Reshaping a nanobody against a Sel1 repeat protein

The target is a Sel1 repeat family protein from Aestuariivirga: MKKLFAVIALFLWFQPAAAGELSQGISAYRARNYETAVALIMPLAKRGDPYAAFTLAAMYDNGIGVPRNFDLALTWYKRAGAQGLADGQYMAGRFYGGGRGVKQDIAKALFWLELAAAGGHPLAPLLRDQHYNQLKDKVRQRVMADATEWQAQHPVQLRCNVNRCIYPTWTRRPGWTPFDQQFFYPGYTQQFFYQGYN

The starting binder is a 122-residue nanobody: QVQLVESGGGSAQPGGSLRLSCAVSGSKYPIYALGWFRQAPGKQRELVARIIRSDGSINYADSVKGRFTISRDNGWNTVYLQSNSLKPEDSAVYYCNVGFKWPEYDAYAEYWGQGTQVTVSS

The site is largely helical. The target offers aromatic rings (Y96, F111, W112, W150), lysines (K78, K108), acids (D146, E149) and polar Q153 and H154, which the binder meets mainly with its CDR3 loop. Numbering runs sequentially along each chain, following no antibody scheme, and swaps are always in the binder. Every structure and change in binding here is computed, not measured. Each trial is compared with the reference, the best design so far.

True or false: D106Q with Y111N changes binding very little? False; predicted binding deteriorates. In the reference, binder D106 forms a salt bridge with target K108 and a hydrogen bond with Y96, while binder Y111 rests against target Q153 and H154. The variant cannot be placed reliably, so the loss of charge and ring is only a plausible cause.

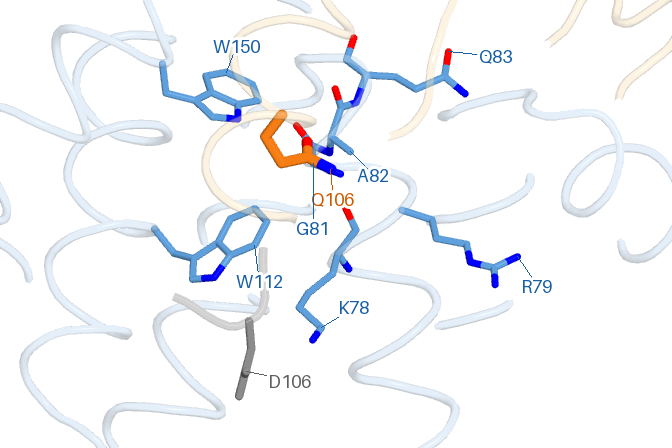
D106Q overlaid on the reference pose near target K78, A82 and W112, with the old side chain gray, the new one orange and target residues blue. Dashes in these pictures mark polar contacts in a single prediction; the text goes by what most predictions agree on, which may be fewer bonds.

Does the Y29F, Y105D, Y111A variant gain or lose affinity? It is predicted to lose affinity. Binder Y105 lies against target K108, F111, V143 and D146, so an aspartate there would remove a ring and might repel that acid. No dependable pose emerges to confirm this.

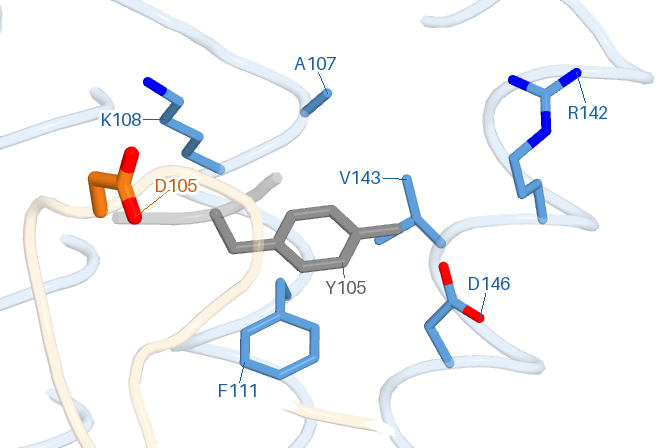
Y105D overlaid on the reference pose near target F111, V143 and D146.

Would Y29F, Y105P and Y108D strengthen the binder's grip? No, the modelled grip weakens, and the pose is uncertain. Binder Y105 again loses its ring, as does Y108, which leans on target K78 and A82. Proline may also distort the loop.

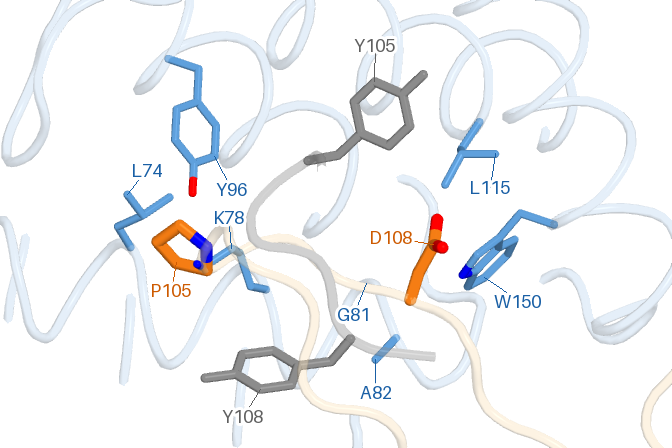
Y105P and Y108D overlaid on the reference pose near target K78, A82 and Y96.

What do S54E and W102L do to target engagement? It is predicted to strengthen, and both swaps enter the reference. Binder L102 keeps the tryptophan's contacts with target F111 and W150 but gives up D146 and E149. The pose shifts, bringing binder Y29 in CDR1 against target W150, Q153 and H154, perhaps because leucine leaves more room. Position 54 in CDR2 makes no lasting contact either way.

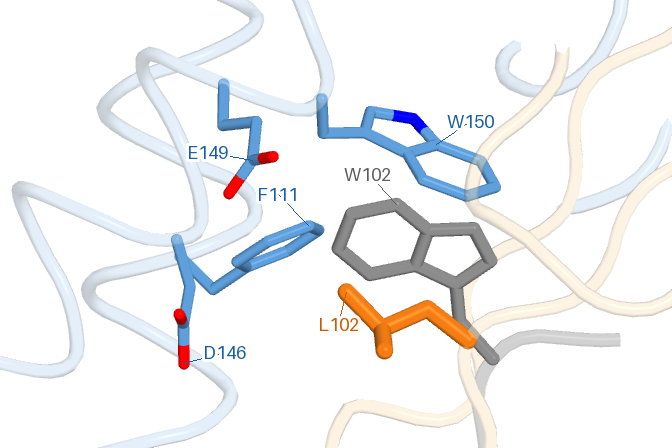
W102L beside target F111, D146, E149 and W150.

Suppose I58T, A109I and E110D are swapped in: is that an upgrade? Yes, a predicted upgrade, and all three are kept. The binder takes a different pose, with I109 adding target E149 and Q153 to the W150 and H154 that alanine reached. The larger branched side chain probably covers this surface better. Binder position 110 trades a backbone hydrogen bond with target A82 for hydrogen bonds to H154, while position 58 has no steady partner.

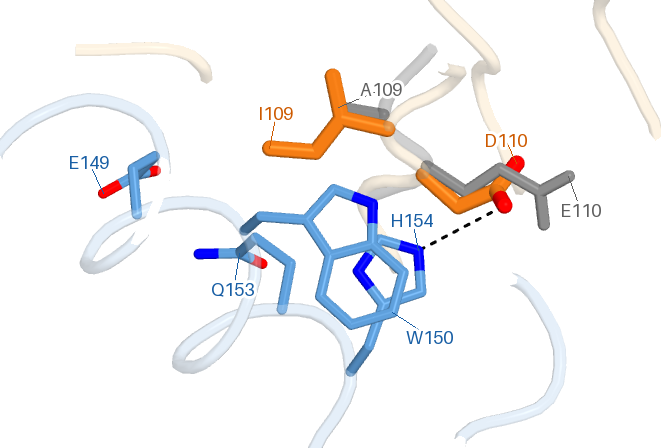
A109I and E110D near target E149, W150, Q153 and H154, with the old binder overlaid on the new pose.

True or false: G99V with F100M leaves binding much as it is? False; computed binding improves, making this the reference. Neither CDR3 position touches the target steadily, before or after, so the effect may come through loop shape. Elsewhere, binder Y29 settles against target D146 and E149, while binder D106 loses its packing against target K108.

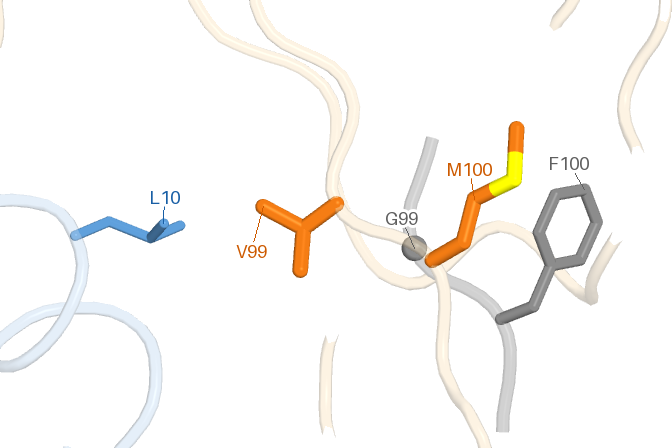
G99V and F100M with target L10.

Is affinity gained or lost with Y32D, Y105W and A107W? Predicted affinity falls sharply. Both tryptophans touch more of the target than their predecessors, but the pose shifts, and binder D106 loses its salt bridges to target K78 and K108 and its hydrogen bond to Y96. The bulk may displace that polar anchor. Binder position 32 also loses its faint contact with target K3 and A6.

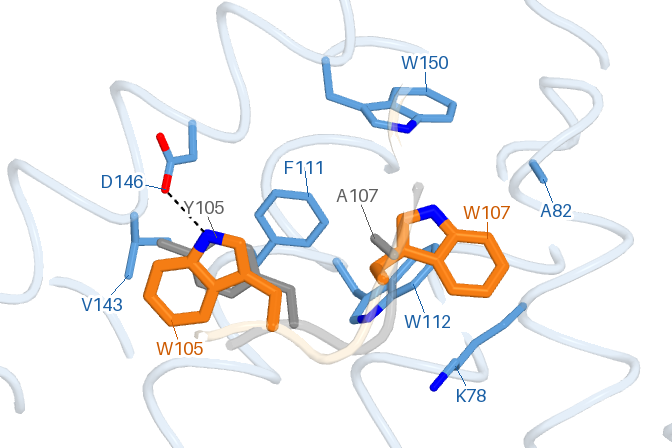
Y105W and A107W among target K78, F111, W112, D146 and W150.

Would Y29F and Y111H tighten the grip? No, the predicted grip is far weaker. In the reference, binder Y29 and Y111 hydrogen-bond to target D146 and E149 respectively, and neither replacement keeps its bond. In the shifted pose, binder F29 lies against target E149, W150 and Q153, while binder H111 only grazes that glutamine. Tyrosine hydroxyls seem well suited to these acids.

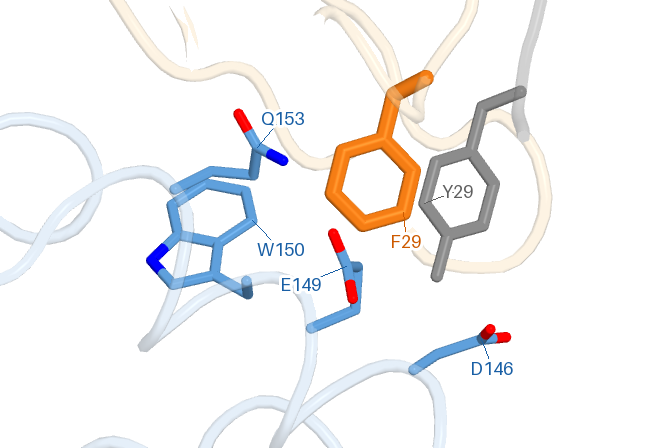
Y29F beside target D146, E149, W150 and Q153.

What follows for engagement from V99G and I109P? Much weaker engagement is expected. Proline keeps target W150 and H154 but no longer reaches E149 and Q153. The binder shifts, and its D106 loses the salt bridge to target K78. Proline's shorter reach and glycine's flexibility could both contribute.

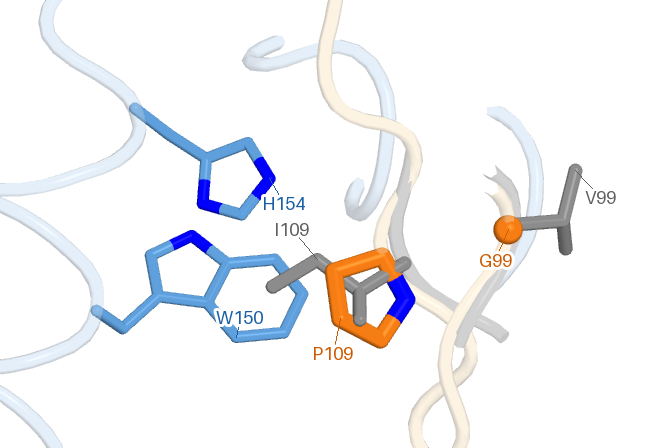
I109P and V99G with target W150 and H154, the old binder overlaid on the new pose.

Suppose the binder takes Y105N, I109W and D110Q: would that be an upgrade? No, a large predicted downgrade, with no trustworthy pose. Asparagine probably cannot cover target F111 and V143 as tyrosine does, and the other swaps may disturb the fit around target W150 and H154.

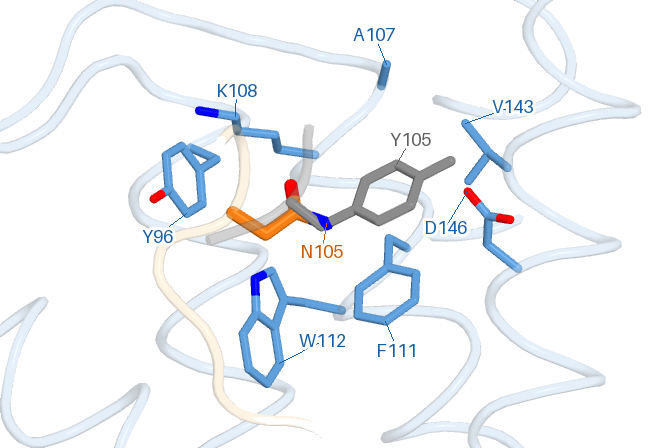
Y105N near target F111, W112, V143 and D146.

True or false: N97S with I109L makes little difference to binding? False; modelled binding deteriorates greatly. Leucine touches the same target residues as isoleucine, and binder S97 just brushes target L12. Binder D110 loses its backbone hydrogen bond to target H154, but the contacts do not readily explain so large a drop.

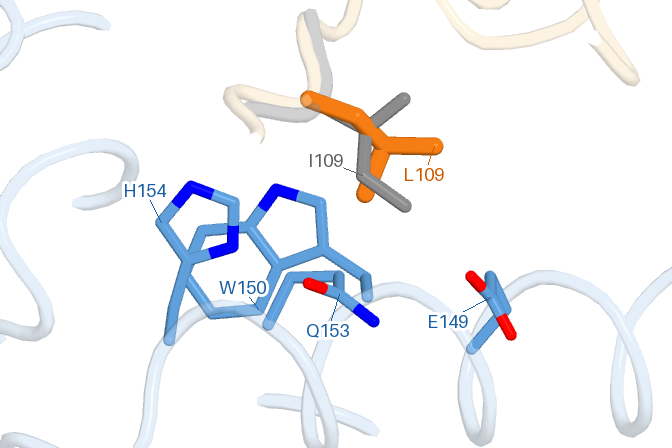
I109L beside target E149, W150, Q153 and H154.

Does the Y32F, Y111R variant gain or lose affinity? It is predicted to lose a great deal. Arginine might seem a natural partner for target E149, but binder Y111 already hydrogen-bonds to that acid while resting on target Q153. A flexible side chain may not do both, although the pose is too uncertain to tell, and Y32F could share the blame.

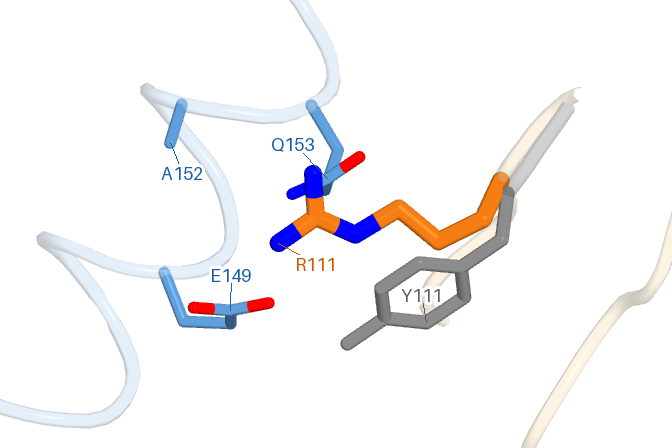
Y111R overlaid on the reference pose near target E149, A152 and Q153.

Would R50L, N97D and D106R give a firmer hold? No, the computed hold is far weaker, and no reliable pose is found. D106R puts a positive charge where aspartate pairs with target K78 and K108, so repulsion is a likely factor. Binder R50, which lies against target L10, is also replaced.

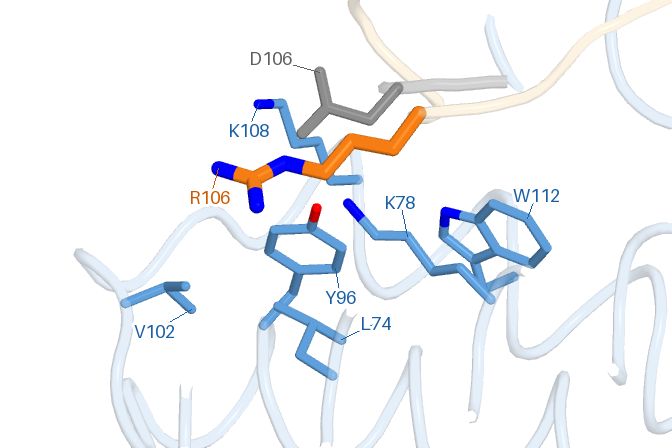
D106R overlaid on the reference pose near target K78, Y96 and K108.

How do A107I, Y108R and Y111V affect engagement? It is predicted to weaken greatly. Binder I107 adds contacts with target A82 and W150, and binder R108 keeps the backbone hydrogen bond to that tryptophan, but valine cannot keep the hydrogen bond to target E149. As the pose shifts, binder D106 loses its salt bridge to target K108, and binder D110 a hydrogen bond to target H154. Extra packing apparently fails to repay these polar losses.

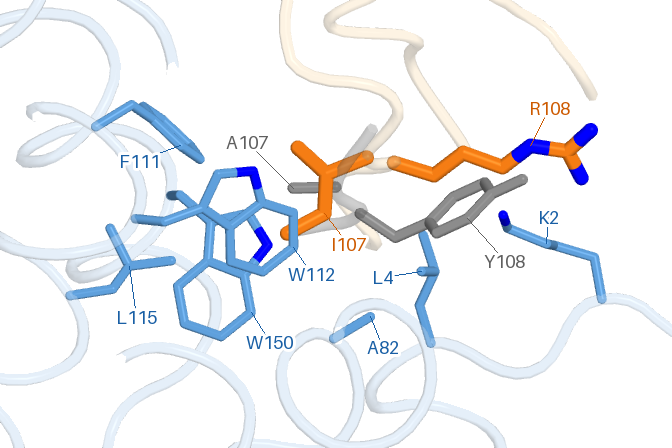
A107I and Y108R near target A82, F111, W112 and W150.

Suppose D106V and Y111I go in: is binding upgraded? No, the prediction is a steep downgrade. The variant has no dependable pose, but these nonpolar side chains cannot reproduce the aspartate's bonds to target K78, Y96 and K108 or the tyrosine's to target E149.

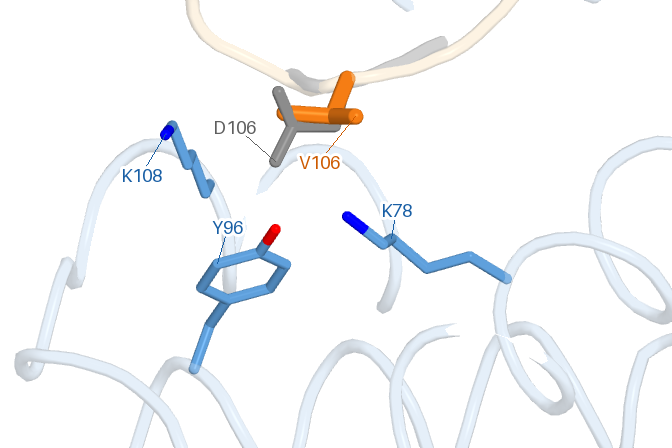
D106V beside target K78, Y96 and K108.

The best design overall carries S54E, I58T, G99V, F100M, W102L, A109I and E110D. It has a confidently modelled interface and is predicted to bind far better than the start.

Its sequence is: QVQLVESGGGSAQPGGSLRLSCAVSGSKYPIYALGWFRQAPGKQRELVARIIREDGSTNYADSVKGRFTISRDNGWNTVYLQSNSLKPEDSAVYYCNVVMKLPEYDAYIDYWGQGTQVTVSS

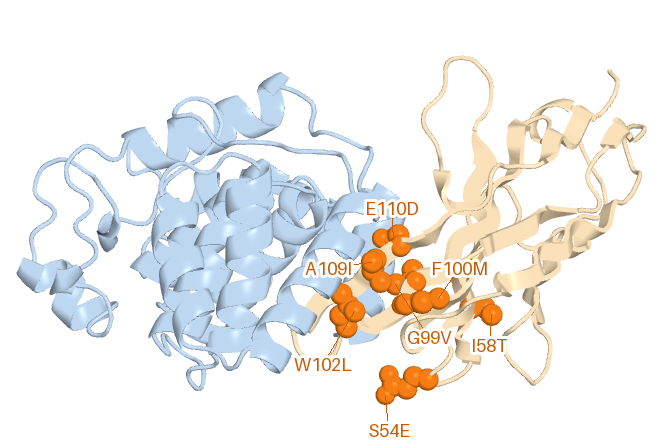
The whole final complex, with the target pale blue, the binder pale orange and side chains that differ from the start as orange spheres.

What does this target want from a binder? Since the swaps come in groups, each position's preference is an inference. The predictions favor an aspartate at binder 106, facing target K78, Y96 and K108, and tyrosines at binder 29, 105 and 111, hydrogen-bonding to target D146 or E149. They favor leucine at binder 102 and a small alanine at 107 against target F111, isoleucine at binder 109 across target W150 and its neighbours, and aspartate at binder 110 bonding to target H154. Valine and methionine at binder 99 and 100 may support the loop indirectly.

The predictions argue against removing or reversing the charge at binder 106, replacing those tyrosines, putting proline at 105 or 109, or enlarging 105 and 107. They favor moderate hydrophobic packing that leaves the salt bridges and hydrogen bonds in place.